Sequence edits to a nanobody against the amidase RamA

The target was the (R)-stereoselective amidase RamA from Desulfobacteraceae.

Target sequence: MKPVTLCLAIVTCLCNRFKDNLNACCDIISTAARKGADMVIFPEMTLTGYGTDHRFSKQVPPMDSQVIQTFARLSDQLNLAILIGLAETINERIYGSHLVFIPHTPYGKYQKLHIAPNEQGIFTPGTRIPVFAHGGVKFGIQLCYDAHFPELSTAMALQGADLIVLPHASPRGNQQDKFTSWMRHLPARAFDNGVFVAAVNQTGDNGAGLEFPGLSVVIGPDGKLISRSLPKNNHLHVVTLDPKQLAHVRSHRMRYFLPHRRKDLFPIIG

Starting nanobody, numbered sequentially along the chain: QVQLQESGGGLVQAGGSLRLSCAASGSSEKFILMGWYRQAPGKQREFVAISIGGDDFDAGSVKGRFTISRDNAKNTVYLQMNSLEPEDTAVYYCNVMTPLSDYWGQGTQVTVSA

Co-folded model of the target and the binder:
């Protein structure tokens, strides 16, 4: 692993305002590249905004090949991984997807595996646990509710993830409440698996009755907080991950836990 | 409708200079990428220079000789071509991109004589 610079985009995502969100995202991508980012990470459901009722579901557009080509070209030209969320319709089913654009690579996606109870009337769960690679860093993606299921983080770490990215669309509480909530479980995902964890939420009013507490956190493979941002408005939280922190944890005979797993008792994860 | 107005090509002797211009209009979306590609006879179209959000990118073969610049108020991109060589002879195509569309100019001939 080499040093990797993350840009965590704490940004407003307007519900059912795809074109406006798309334009804003293209500006943010350019700014992230100028700040020296290797990866720009947008919140859950950035392009479509976040909704959980049938009015929202009726307005979810089919995947547009021109949008895919735009992000792929920006990724290639800027040498920048772009991780960006949307609701997408595939064969009349709606998924919470996070698209992954890596330079000179066909785009990938992660589809939310754990659909929250209030989302189950609309969204179809995904079925795959992908791990992606850019710039000598392997990473997995989890969306909001996924983070409460520790076995998902272990499955990604066993596939060689160095980093788990957690885009959110979480409207409850103020910034401090959300930070306290994330610090209950996210450090354990990093510590137990010896991986970096980076989480980002939407911010502000989505124009459809939801207010989001804007924040982001980055947690080291030792479970300790590296950096946080709790801005009032849109903000690009830029953090460089130090590979020495990862190497230090993974070289520790006692405190790197993955090699000591009882695979004979828990074979489902591998 | 997006419209591209290209200008500035022509015939020049080796060592000379030309300035290409491309003005884009007719889009309700922002132009996020503006730049230039070129195609010599019998060859594939190749990247020359692109401006994205105030960052400039150029091909190694033209580095130090060509300078891209952009006037966002006029939605116009420029290519200043100095120290021209016969190998720079090509049709130069303006390329602009919005988030939803990719547009190409008709092309401007640049001919560099020995």
């Amino acid at each position: 692993m080499k040093p990797v610079t993350l840009c965590l985009a704490i940004v407003t995502c307007l519900c059912n305002r795809f074109k406006d969100n798309l334009n804003a995202c293209c500006d943010i991508i350019s700014t992230a590249a100028r700040k020296g980012a290797d990866m720009v990470i947008f919140p859950e459901m950035t392009l479509t905004g976040y909704g959980t009722d049938h009015r929202f579901s009726k307005q979810v557009p089919p995947m547009d090949s021109q949008v895919i080509q735009t992000f792929a070209r920006l990724s290639d030209q800027l040498n920048l991984a772009i991780l960006i969320g949307l609701a997408e319709t595939i064969n009349e089913r709606i998924y919470g997807s996070h698209l992954v654009f890596i330079p000179h690579t066909p785009y990938g996606k992660y589809q939310k595996l754990h659909i929250a109870p209030n989302e189950q009337g609309i969204f179809t769960p995904g079925t795959r646990i992908p791990v992606f690679a850019h710039g000598g860093v392997k990473f997995g993606i989890q969306l909001c509710y996924d983070a409460h299921f520790p076995e998902l983080s272990t499955a990604m770490a066993l596939q060689g993830a160095d980093l788990i990215v957690l885009p959110h669309a979480s409207p409850r509480g103020n910034q401090q409440d959300k930070f306290t909530s994330w610090m209950r479980h996210l450090p354990a995902r990093a510590f137990d698996n010896g991986v970096f964890v980076a989480a980002v939420n939407q911010t502000g009013d989505n124009g459809a009755g939801l207010e989001f507490p804007g924040l982001s956190v980055v947690i080291g493979p030792d479970g300790k907080l590296i950096s946080r941002s709790l801005p009032k408005n849109n903000h690009l939280h830029v953090v460089t991950l130090d590979p020495k922190q990862l190497a230090h944890v993974r070289s520790h005979r006692m405190r790197y836990f993955l090699p000591h797993r009882r695979k004979d008792l828990f074979p489902i994860i591998g | 409708q997006v419209q591209l107005q290209e200008s500035g090509g022509g015939l020049v002797q080796a060592g000379g200079s030309l300035r290409l211009s491309c003005a884009a209009s007719g889009s309700s979306e922002k132009f996020i990428l503006m730049g230039w590609y070129r195609q010599a006879p019998g060859k594939q179209r190749e990247f020359v220079a692109i401006s994205i959000g105030g960052d400039d990118f150029d091909a190694g073969s033209v580095k130090g000789r060509f300078t891209i610049s952009r006037d966002n108020a006029k939605n116009t991109v420029y290519l200043q071509m100095n120290s021209l060589e016969p190998e720079d002879t090509a049709v130069y195509y303006c390329n602009v991109m919005t988030p939803l569309s990719d547009y190409w100019g008709q092309g401007t001939q640049v001919t560099v004589s020995a």

All structures and changes in binding were computed, and none was measured.

For the K30→R + L33→F variant, the predicted strength of binding stayed about the same. In CDR1, arginine preserved the positive charge of lysine and its salt bridge with target D27. Leucine had rested against target R73, whereas phenylalanine met target L74. Trading one packing contact for another apparently offered little, and the starting design remained the reference.

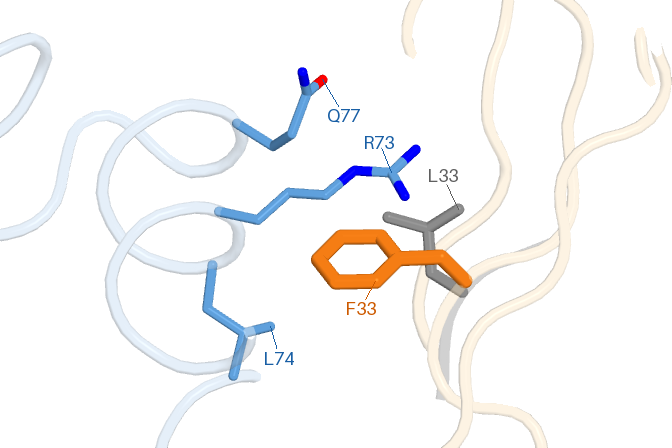
Binder edit L33→F, with the old side chain in gray, the new one in orange and target R73, L74 and Q77 in blue. Each close-up shows one of several predicted models, with close polar atoms joined by dashes; the description keeps to bonds found in a majority of the models.

The affinity of the D55→Q + N95→G variant was estimated to be far lower than that of the reference. D55 in CDR2 had lain against target R34, and N95 in CDR3 had hydrogen-bonded to target R73. The variant could not be placed reliably, so its contacts were unknown. Glycine has no side chain to supply that bond and may have loosened the loop, but neither edit was tested alone.

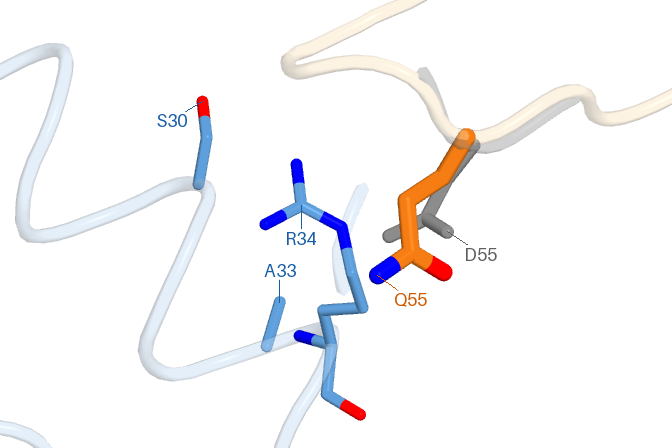
D55→Q laid onto the earlier design's pose, near target S30, A33 and R34.

In the model, D55→N + S101→G left the nanobody far better at binding the target. Asparagine stayed against target R34 and added a hydrogen bond to target S30, while CDR3 position 101 only grazed target Q66 before and after. The pose shifted: binder I52 gained a backbone hydrogen bond to target S30, binder F57 settled against the same serine, and binder P99 reached target K19. Packing was lost between binder L33, I52 and M97 and target R73, L78 and L74, respectively. An amide, which can both donate and accept hydrogen bonds, may have suited this helical surface, although the flexibility of glycine could also have contributed. This design became the reference.

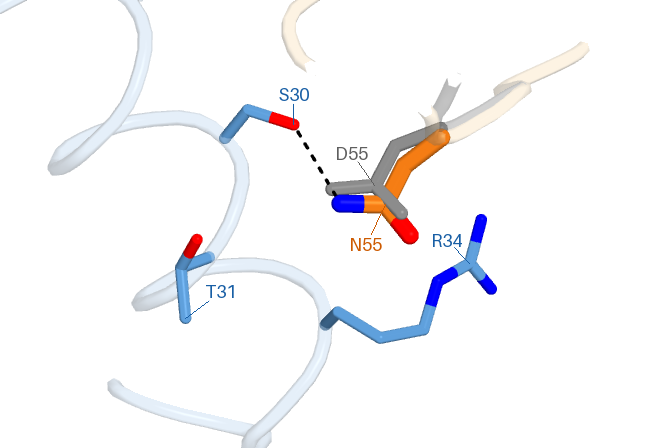
D55→N near target S30, T31 and R34, with the old binder laid onto the new pose.

After E29→Y + G101→V, the binder showed a loss in predicted affinity. E29 in CDR1 had been in marginal contact with target K19, and tyrosine found no stable partner. Valine, like glycine, only brushed target Q66, and binder P99 gained contact with target L22. These contacts did not readily explain the loss, which might have reflected the removal of a negative charge near the lysine or a stiffer CDR3.

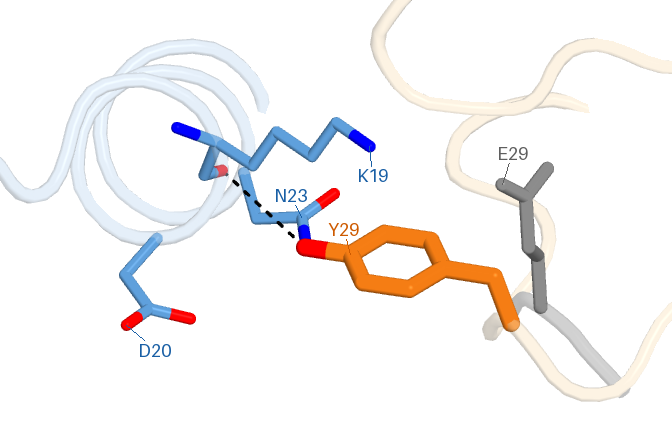
E29→Y, shown with target K19, D20 and N23.

Much weaker binding was computed for M97→E + L100→Y. In the reference CDR3, M97 had leaned on target T70 and L100 on target K19, but the variant yielded no dependable arrangement. A charge in place of a nonpolar side chain, or a bulky ring in place of leucine, could have disrupted the fit.

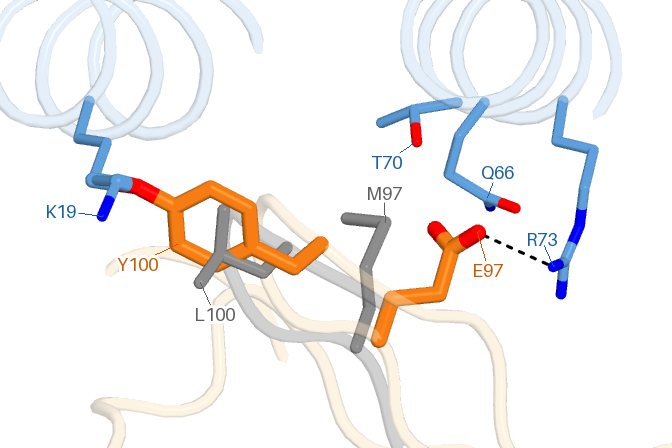
M97→E + L100→Y, shown with target K19, Q66, T70 and R73.

For the I32→L + N55→D variant, the modelled strength of binding fell sharply. In CDR1, leucine kept the contact of isoleucine with target C26 but not that with target N23. Restoring aspartate at position 55 removed the hydrogen bond to target S30 and left only a glancing contact with target R34, despite their opposite charges. Binder Y37 also lost its hydrogen bond to target R73, and packing rearranged around binder I52, F57 and P99. The result was consistent with a preference for asparagine at 55, without isolating it.

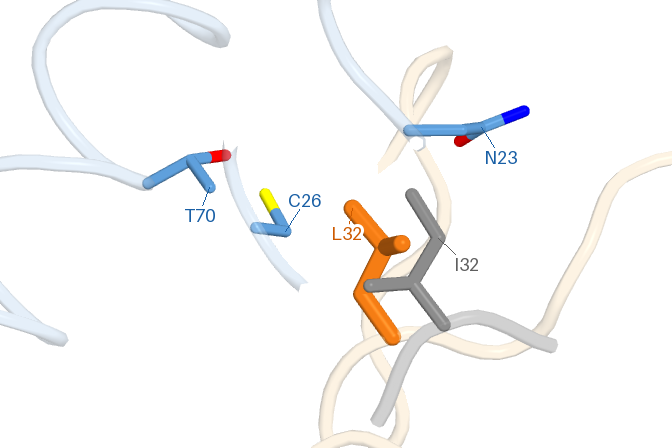
I32→L beside target N23, C26 and T70.

The affinity of the N55→A + D102→L variant was estimated to be far below that of the reference. N55 had engaged target S30 and R34, and D102 in CDR3 had formed a salt bridge with target R73. No trustworthy complex emerged. Neither nonpolar replacement could supply the original polar interaction, so either or both could have been responsible.

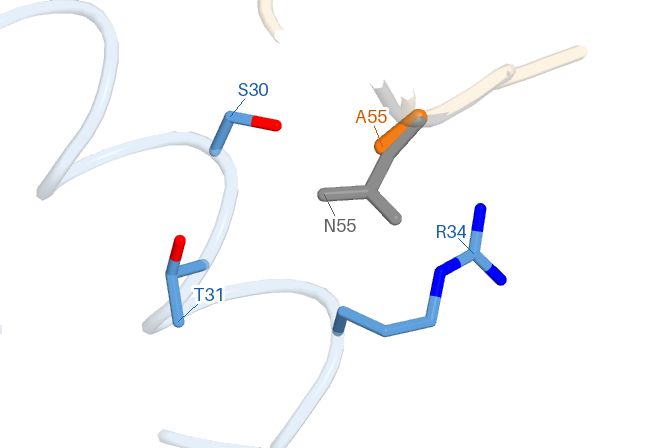
N55→A laid onto the earlier design's pose, with target S30, T31 and R34.

In the model, L100→S appeared to make the nanobody better at binding. Leucine had made a packing contact with target K19, whereas serine formed a hydrogen bond to it. Lysine offers both a nonpolar stem and a charged tip, and a small hydroxyl able to accept a bond from that tip was probably the better partner here. The edit was carried forward into the new reference.

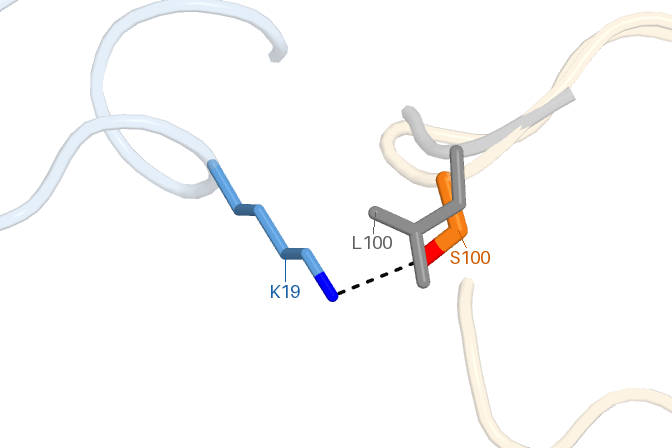
L100→S next to target K19.

After I50→L + P99→K, the binder showed a large loss in predicted affinity. At position 50 in CDR2, both isomers only skimmed target L74, Q77 and L78. Lysine at 99 lay against target K19 as proline had, but K19 lost both its salbridge partner, binder E29, and its hydrogen bond to binder S100. The long, charged side chain may have disturbed this polar network, although a contribution from I50→L was not excluded.

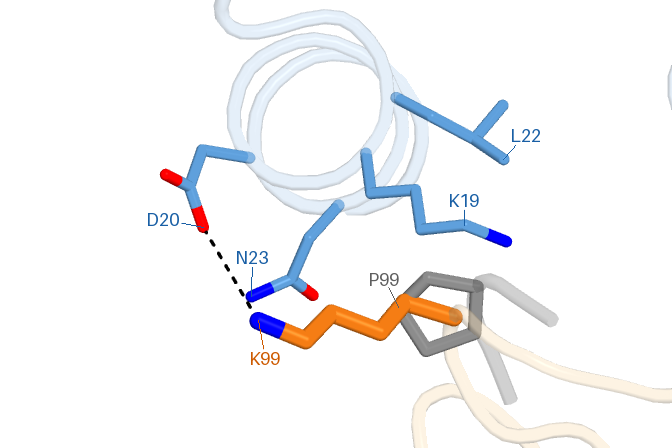
P99→K among target K19, D20, L22 and N23.

Weaker binding was computed for P99→D. Aspartate also rested against target K19 but formed no salt bridge with it, and the bonds from binder E29 and S100 to that lysine were again lost. A new contact between framework Y37 and target Q77 did not compensate. Because the same bonds disappeared with either charge at 99, disruption of the network was a likelier explanation than simple repulsion by the target lysine.

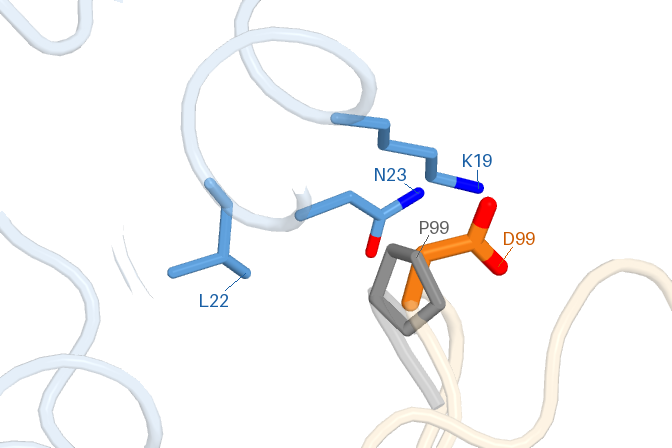
P99→D near target K19, L22 and N23.

For the I32→L variant, the predicted strength of binding was essentially maintained, and the reference was kept. Isoleucine had touched target N23 and C26, while leucine this time retained only N23. This tolerance suggested that N55→D had caused most of the earlier loss with I32→L + N55→D, although the two backgrounds differed at binder position 100.

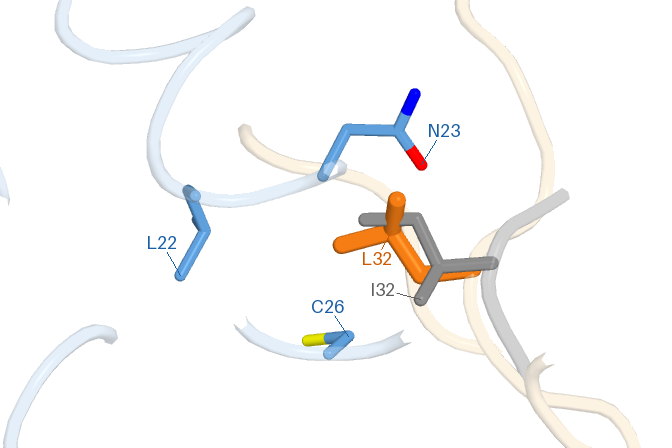
I32→L beside target L22, N23 and C26.

The affinity of the M97→V + P99→A variant was estimated to be higher than that of the reference. Methionine had pressed against target T70, whereas the shorter valine made only light contact with target Q66, T70 and R73. Alanine preserved the contact of proline with target K19. The contacts did not account for the gain. Smaller, uncharged side chains may have let CDR3 settle more easily, but neither edit could be credited alone. Both were carried forward.

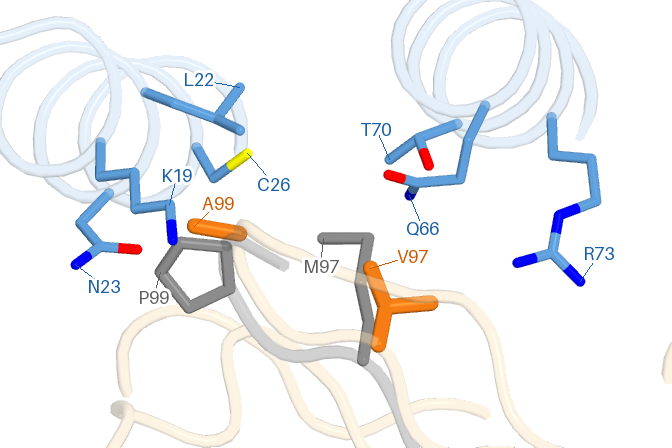
M97→V + P99→A, shown with target K19, L22, N23, C26, Q66, T70 and R73.

After K30→D, the binder lost predicted affinity relative to the reference. Lysine had lain along target N23 and formed a salt bridge with target D27, while aspartate held no lasting contact. Together with the earlier tolerance of arginine, this implied that the position favored a long, positive side chain opposite the target carboxylate.

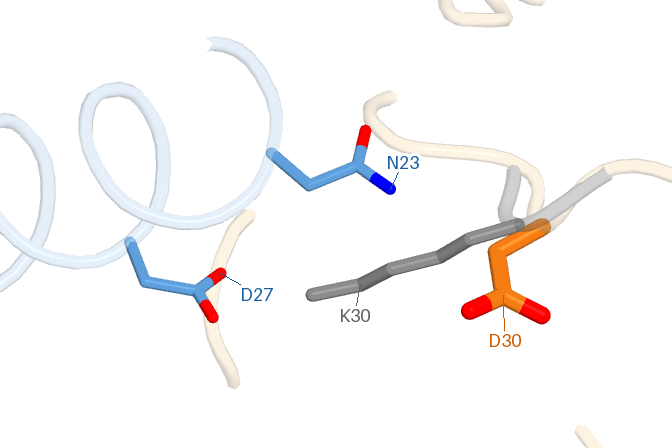
K30→D, shown with target N23 and D27.

Far weaker binding was computed for I32→V + S100→R. Valine kept contact with target C26 but no longer reached target N23. Arginine replaced the hydrogen bond to target K19 with a positive charge close to that lysine. Repulsion was a plausible cause, although reduced CDR1 packing may have added to it.

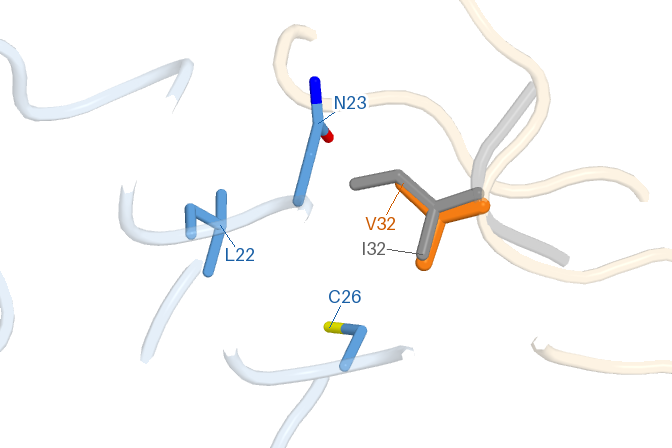
I32→V beside target L22, N23 and C26.

The best design overall carried D55→N + M97→V + P99→A + L100→S + S101→G. Its interface was modelled with confidence, and it was predicted to bind far better than the starting nanobody.

Final sequence: QVQLQESGGGLVQAGGSLRLSCAASGSSEKFILMGWYRQAPGKQREFVAISIGGNDFDAGSVKGRFTISRDNAKNTVYLQMNSLEPEDTAVYYCNVVTASGDYWGQGTQVTVSA

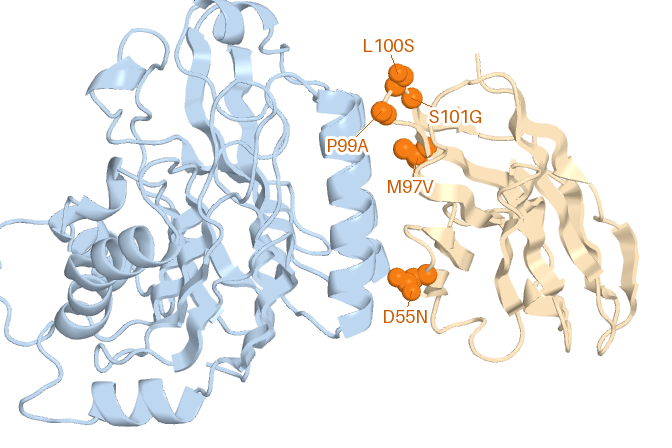
The final complex, with the target in pale blue, the binder in pale orange and side chains that differ from the start as orange spheres.

The predictions favored a binder that combined well-matched polar contacts with nonpolar packing on the target helices. In CDR2, they favored asparagine at 55, hydrogen-bonded to target S30 and R34. Beside it, hydrophobic I52 covered target C26, S30 and L74, and F57 covered target S30, A33 and L78, although neither was varied. Target K19 was best served by an acidic residue at binder position 29, a small hydroxyl at 100 and a small, uncharged residue at 99, in a loop that also carried V97 and G101. In CDR1, the preference was for a positive side chain at 30, facing target D27, and isoleucine or leucine at 32. Target R73 was held by hydrogen bonds from binder Y37 and N95 and a salt bridge from binder D102.

The predictions disfavored an acid at binder position 30 and a charge at 99, most clearly aspartate. On the less direct evidence of paired edits, they also disfavored a positive or aromatic residue at 100, an acid at 97, and replacement of binder E29, N55, N95 or D102.